The starting design was a helical minibinder of 67 residues, modelled against a predicted micrococcal nuclease-like protein from Robiginitalea biformata.

Target: MVVGAEFNSQAKIEELTGRVVGITDGDTFTLLKHDSTTVKIRLASIDCPERKQAYSAKAKEFVSNAIFGKEVRVEIQSFDRYRRAIALVYYGRKCLNEELLKNGFAWHYKKYSKDARLQSMEDKARKLRRGLWADAHPVAPWNWRER

Starting design: SEFEEKLKKLIAFLKLPIKKYKKAAKRLKNASDDDDKDEIEEELDVLKQSYKYIIIMIKEIIEKLSQ

Structure prediction before any mutation:
Amino acid sequence: MVVGAEFNSQAKIEELTGRVVGITDGDTFTLLKHDSTTVKIRLASIDCPERKQAYSAKAKEFVSNAIFGKEVRVEIQSFDRYRRAIALVYYGRKCLNEELLKNGFAWHYKKYSKDARLQSMEDKARKLRRGLWADAHPVAPWNWRER
Amino acid sequence: SEFEEKLKKLIAFLKLPIKKYKKAAKRLKNASDDDDKDEIEEELDVLKQSYKYIIIMIKEIIEKLSQ
């Protein structure tokens, strides 16, 4: 695996804390900042099942149970064209991006990330048939979107 | 106090998701495409989560101020 600067963990451009006030899906939520404005957060390096895709509701439920209504720390790497903050998200001593991979609720998005640690977490979840990996023929969300 | 200022900010913030909710509900009523309806329903769900939780936060602050 080739790891370049654009595919490695990037220097964060901003660090925020705030309270999670809305869950859109497994990889997208709304953060209420301390100045009472909001920002949409998109989890970096991973991709959760799309709406109508199997395990989408379970991924959303996992994220809701983990962070809804809680204070979280957000390390923003960039903003996308929809003005979502692409970020790593931390709660307690855990990284949500990693926990989704470990529990089988997300794929490592290899188009945008070459992080070997994240890939290892996905591989282990697959081997242990965690979450969506219990499905005999899981379909990656980026392939689902092409259909 | 700090609690009173936080309360004022939350009440002011609550007005925005309520306005957005009403606007999105009208868009849903007029939508004809199933994909547009699904997208609007997702927006309504997130807005509903937000204002319900902010009301809870407001109630908690009011309870603390009354003690």

The binder's second helix made most of the interface. Its Asp35, Asp38 and Asp45 formed salt bridges with basic target residues, while Glu42, Val46, Gln49, Ser50 and Tyr53 lay along the target strand running from Arg19 to Asp25. From the first helix, Phe13 reached target Leu32, Ser36 and Thr38. All structures and outcomes here came from computed predictions of the interface, not from measurements.

## Round 1: D35N/D38K

D35N/D38K was predicted to be deleterious. Binder Asp35 had paired with target Lys52, and Asp38 with both Arg51 and Lys52. The variant could not be placed reliably, probably because it removed two negative charges and put a positive one beside this basic loop.

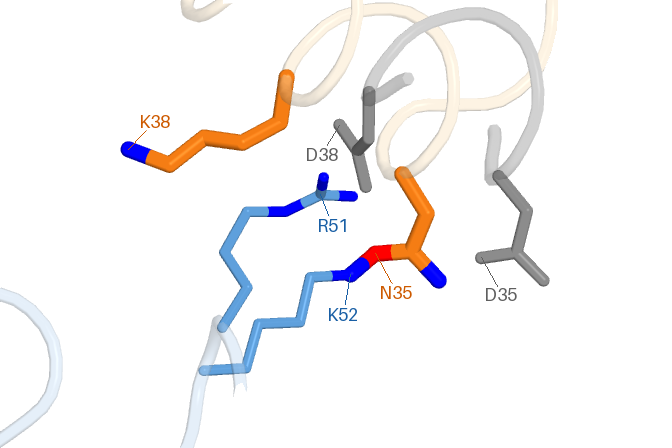
D35N/D38K beside target Arg51 and Lys52, with old side chains gray, new ones orange and target residues blue. These views use one predicted model apiece and draw its polar contacts as dashes; the discussion ignores those that don't recur across predictions.

## Round 2: F13Y

F13Y came out neutral in the prediction and was not kept. Where phenylalanine had touched target Leu32, Ser36 and Thr38, tyrosine rested against Thr38 alone. The narrower contact carried no evident cost in this design.

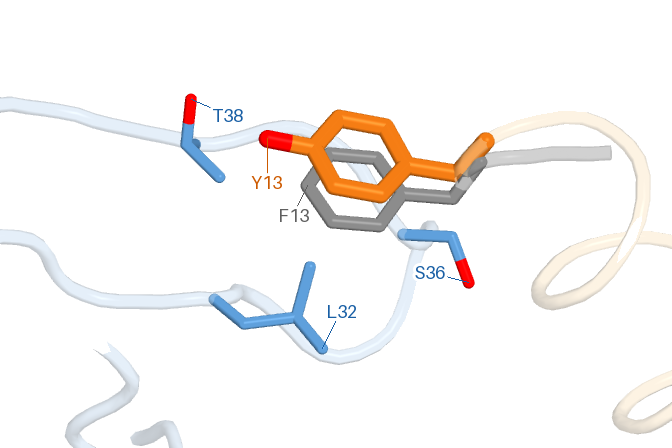
F13Y with target Leu32, Ser36 and Thr38.

## Round 3: Q49V

The prediction for Q49V was deleterious. Binder Gln49 had lain against target Gly22, Ile23 and Phe68 and hydrogen-bonded to the Ile23 backbone. With valine, no dependable binding mode emerged. This short, branched side chain cannot form hydrogen bonds and probably lacked the reach as well.

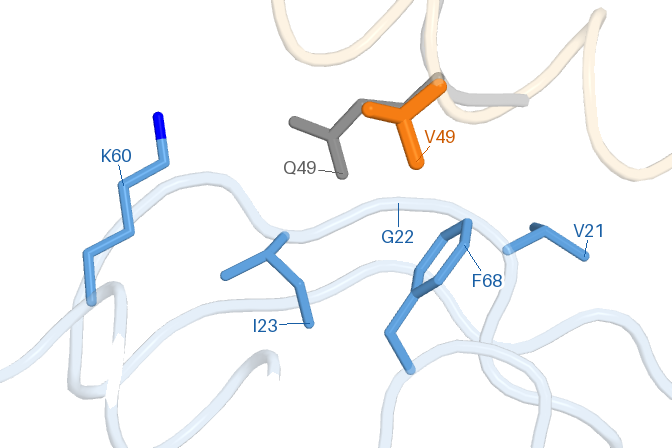
Q49V with target Gly22, Ile23 and Phe68.

## Round 4: D38E/V46S

D38E/V46S was also predicted to be deleterious, leaving the binder's placement uncertain. Glutamate kept the charge facing target Arg51 and Lys52 but lengthened the side chain, while serine replaced the nonpolar valine that had covered target Thr24. Either mutation, or both, could have been responsible.

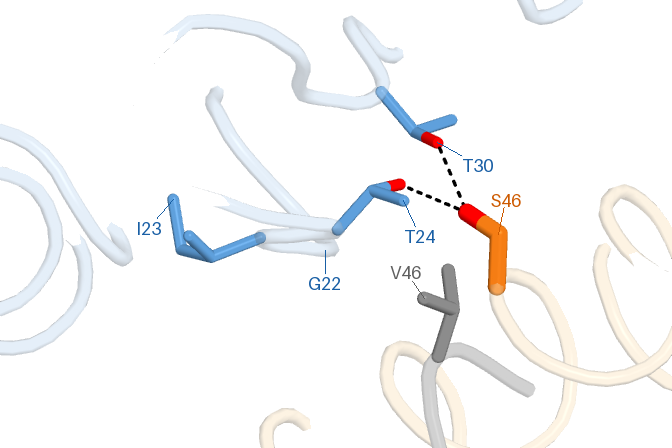
V46S with target Gly22, Ile23, Thr24 and Thr30.

## Round 5: K37E

K37E had a neutral predicted effect and was set aside. Neither side chain touched the target consistently. Elsewhere, binder Lys52 and Ile56 met target Phe68, and binder Glu60 paired with target Arg19. Meanwhile, binder Phe13 left target Thr38, and Ser50 lost its hydrogen bonds to target Val21. These shifts may have offset one another.

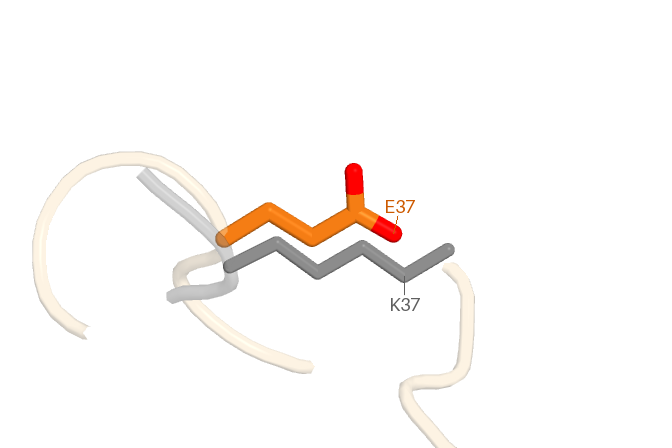
K37E, with no target residue near enough to draw.

## Round 6: D38K

D38K alone was predicted to be deleterious. Without the aspartate that had bridged to target Arg51 and Lys52, the binder found no convincing position. Reversing this charge was therefore enough to harm the design even with binder Asp35 intact, plausibly by turning attraction into repulsion.

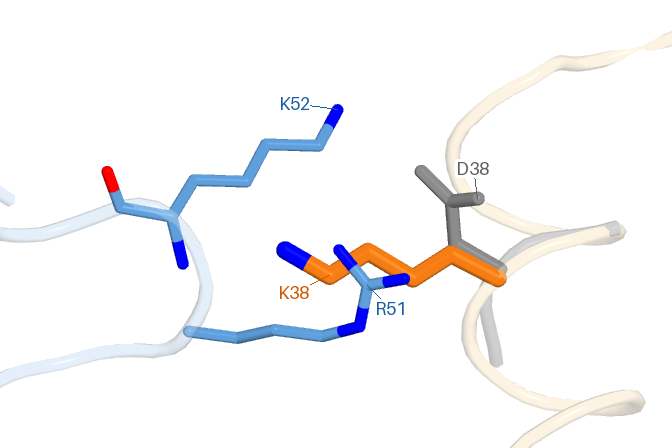
D38K laid onto the earlier design's pose, beside target Arg51 and Lys52.

## Round 7: Y53E

For Y53E, the computed outcome was deleterious. Binder Tyr53 had covered target Arg19, Val21, Phe68 and Gly69, hydrogen-bonding to Arg19 and the Gly69 backbone. Glutamate could in principle pair with arginine, yet no reliable complex resulted. A charged group probably suited the nonpolar surface of Val21 and Phe68 poorly.

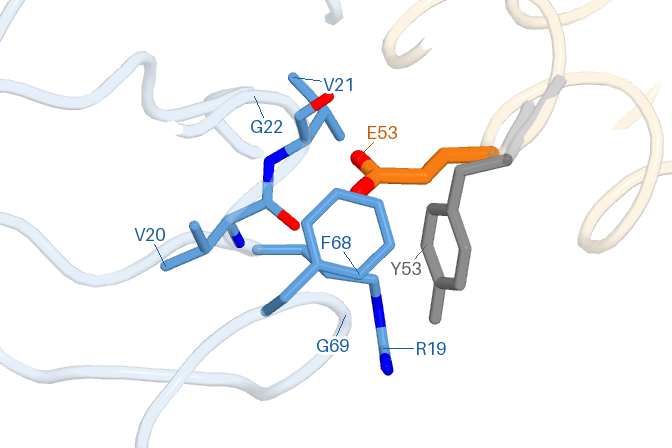
Y53E laid onto the earlier design's pose, near target Arg19, Val21, Phe68 and Gly69.

## Round 8: S50M

S50M was predicted to be beneficial, giving a new best design so far. Methionine kept the packing and the backbone-to-backbone hydrogen bond with target Val21. The serine side chain's bond to that backbone disappeared, as did the bond from binder Tyr53 to target Gly69. A larger nonpolar surface against Val21 may have outweighed those losses.

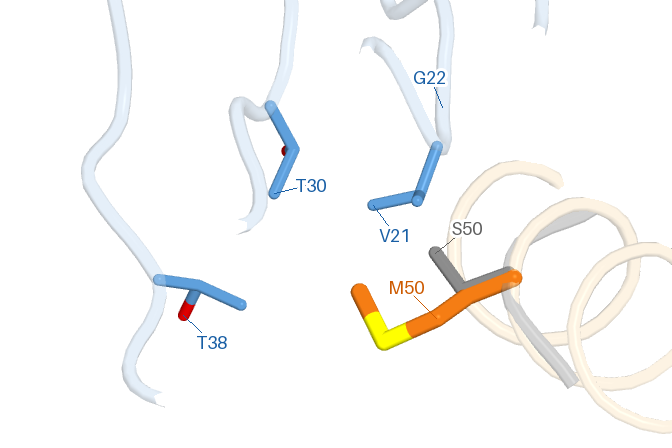
S50M with target Val21, Gly22, Thr30 and Thr38.

## Round 9: E42Y

Added to the S50M design, E42Y was deleterious in the prediction. Binder Glu42 had rested on target Thr24, close to the like-charged Asp25, whereas tyrosine leaned on target Arg51. Salt bridges appeared from binder Asp35 and Glu39 to target Lys52 and Arg51, respectively, and binder Tyr53 regained its bond to Gly69. Leaving Thr24 may have cost more than these gains repaid.

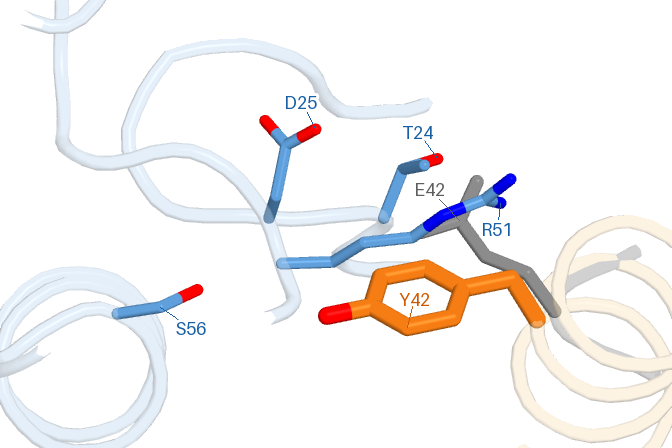
E42Y with target Thr24, Asp25, Arg51 and Ser56.

## Round 10: E42Q

E42Q was predicted to be neutral and was not retained. Glutamine stayed against target Thr24, added a hydrogen bond to its backbone and removed the negative charge near target Asp25. This suggested that the apparent repulsion had been no great burden.

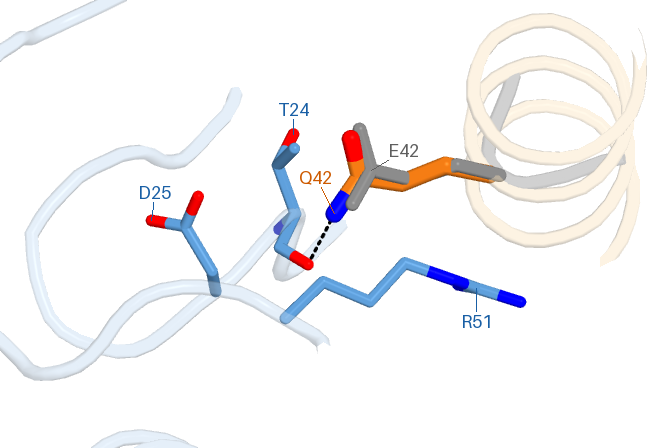
E42Q with target Thr24, Asp25 and Arg51.

## Round 11: R27A/K52F

The pair R27A/K52F had a beneficial predicted effect and joined S50M in the best design so far. Neither binder position, 27 on the first helix or 52 on the second, held a consistent target contact before or after. The contacts did not explain the gain, and neither mutation could be credited alone.

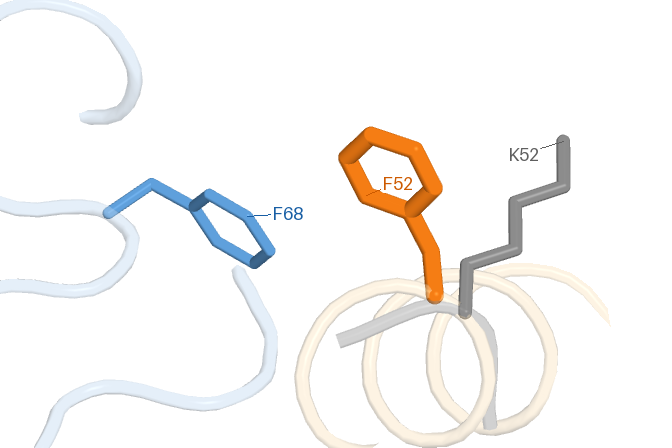
Binder mutation K52F with target Phe68.

## Round 12: F13Y/E42T

F13Y/E42T was computed to be deleterious. Binder Tyr13 kept the contact with target Leu32 and added Thr38, but binder Thr42 only grazed target Thr24 and Arg51. The shorter side chain may have given up useful packing on Thr24, although its effect was not separated from the tyrosine's.

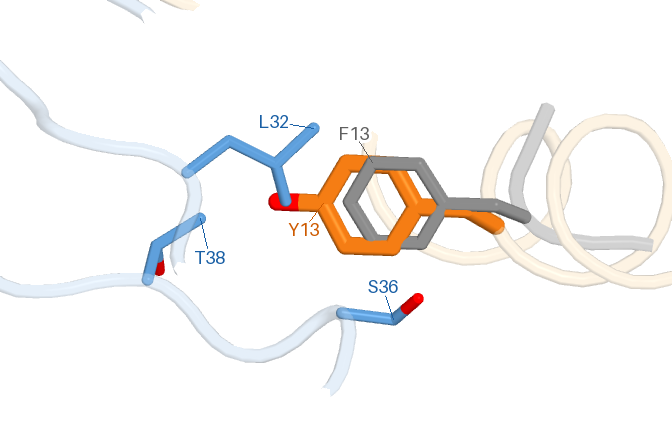
F13Y beside target Leu32, Ser36 and Thr38.

## Round 13: E42Q

Tried on the updated design, E42Q again gave a neutral prediction and was left out. Glutamine lay against target Thr24 and Arg51, hydrogen-bonding to Arg51 and the Thr24 backbone. Extra hydrogen bonds often bring little at an exposed site, because they replace bonds to water, and that may have applied here.

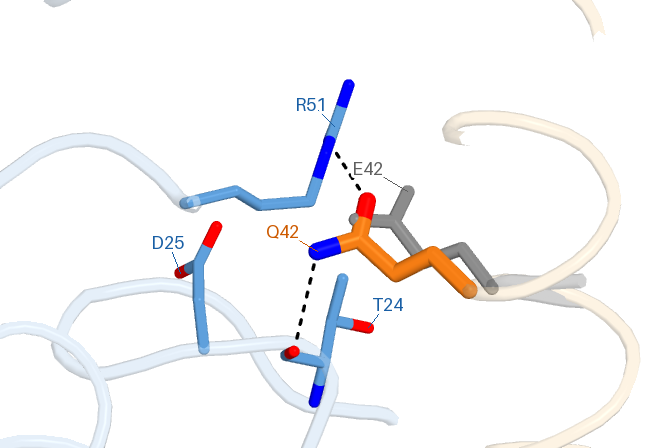
E42Q beside target Thr24, Asp25 and Arg51.

## Round 14: F13M/Q49F

F13M/Q49F was predicted to be strongly deleterious, and the complex had no trustworthy arrangement. The binder lost both the aromatic ring against target Leu32 and the amide bonded to the target Ile23 backbone. As with Q49V, losing glutamine may have mattered, but methionine could have contributed too.

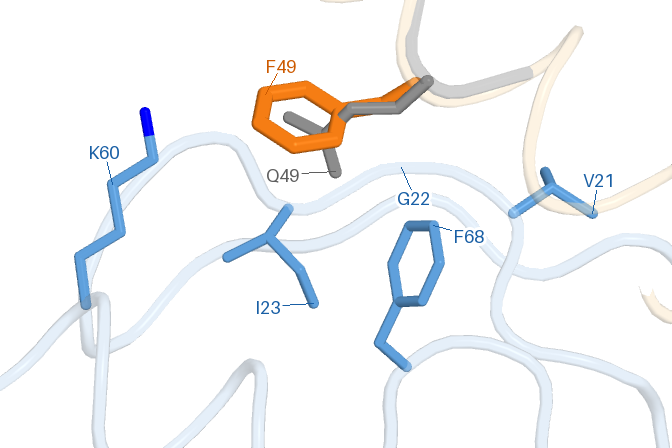
Q49F with target Gly22, Ile23 and Phe68.

## Round 15: F13Y

On its own, F13Y was deleterious in this prediction, unlike its neutral result in the starting design. Tyrosine kept the contact with target Leu32 and added Ser36, so the contacts offered no clear cause. The effect of the added hydroxyl seemed to depend on the rest of the binder.

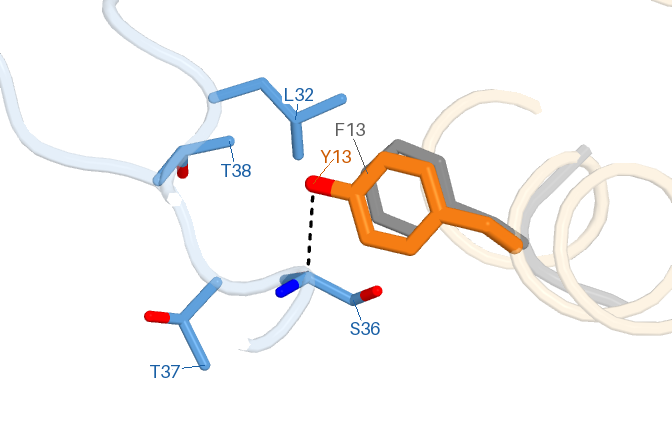
F13Y with target Leu32, Ser36, Thr37 and Thr38.

## Round 16: Y53M

Y53M was predicted to be strongly beneficial and was kept. Tyrosine had been touching target Arg19, Val21 and Gly69, whereas methionine lay against Val21, Phe68 and Gly69. Binder Met57 now reached target Arg19 and Leu32, and binder Phe13 regained target Thr38. A flexible, nonpolar side chain may have fitted this patch better than a rigid ring or a charged glutamate, letting other residues settle against the target.

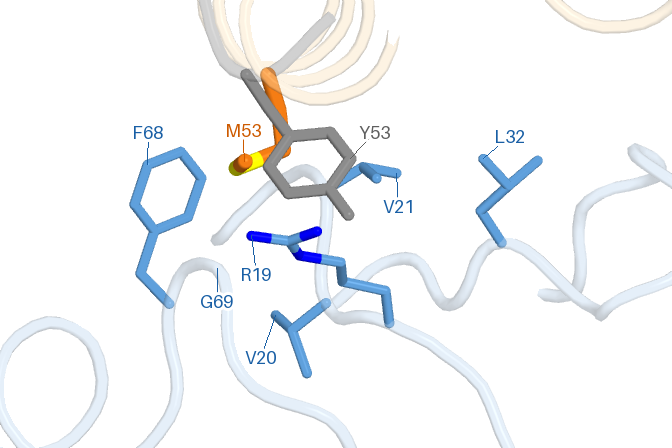
Y53M with target Arg19, Val21, Leu32, Phe68 and Gly69.

## The final design

The best design overall carried R27A/S50M/K52F/Y53M. Its interface was modelled with confidence and was predicted to be far better than the starting one.

Final design: SEFEEKLKKLIAFLKLPIKKYKKAAKALKNASDDDDKDEIEEELDVLKQMYFMIIIMIKEIIEKLSQ

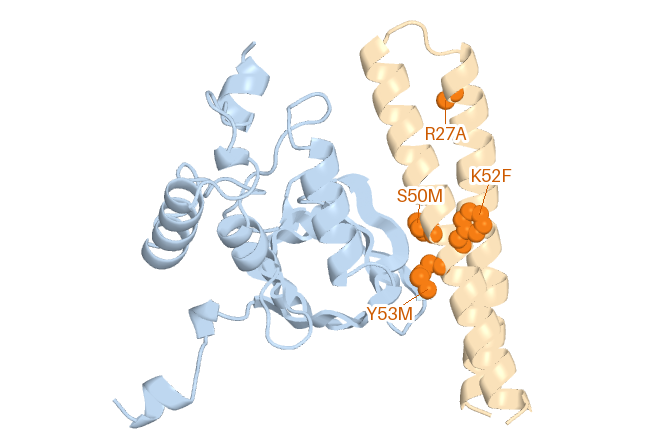
The final complex, with the target pale blue, the binder pale orange and side chains that differ from the start as orange spheres.

## What this target wanted

The predictions favored a helix laid along the target strand, with flexible, nonpolar methionines at binder positions 50 and 53 covering target Val21 and Phe68. They also favored Gln49, whose amide reached the target Ile23 backbone, and acidic Asp38 facing target Arg51 and Lys52. Binder position 42 accepted glutamate or glutamine, both of which stayed on target Thr24, and phenylalanine remained the safest choice at position 13, against target Leu32.

Binder Val46 and Met57 added packing, while binder Asp45 and Glu60 paired with target Lys60 and Arg19, respectively, though none of these positions was tested alone. R27A/K52F was favored as a pair, for reasons the interface did not reveal.

The predictions argued against lysine at binder position 38, glutamate at 53, replacing Gln49 with a nonpolar residue, tyrosine at 13, and side chains at 42 that lost their hold on target Thr24.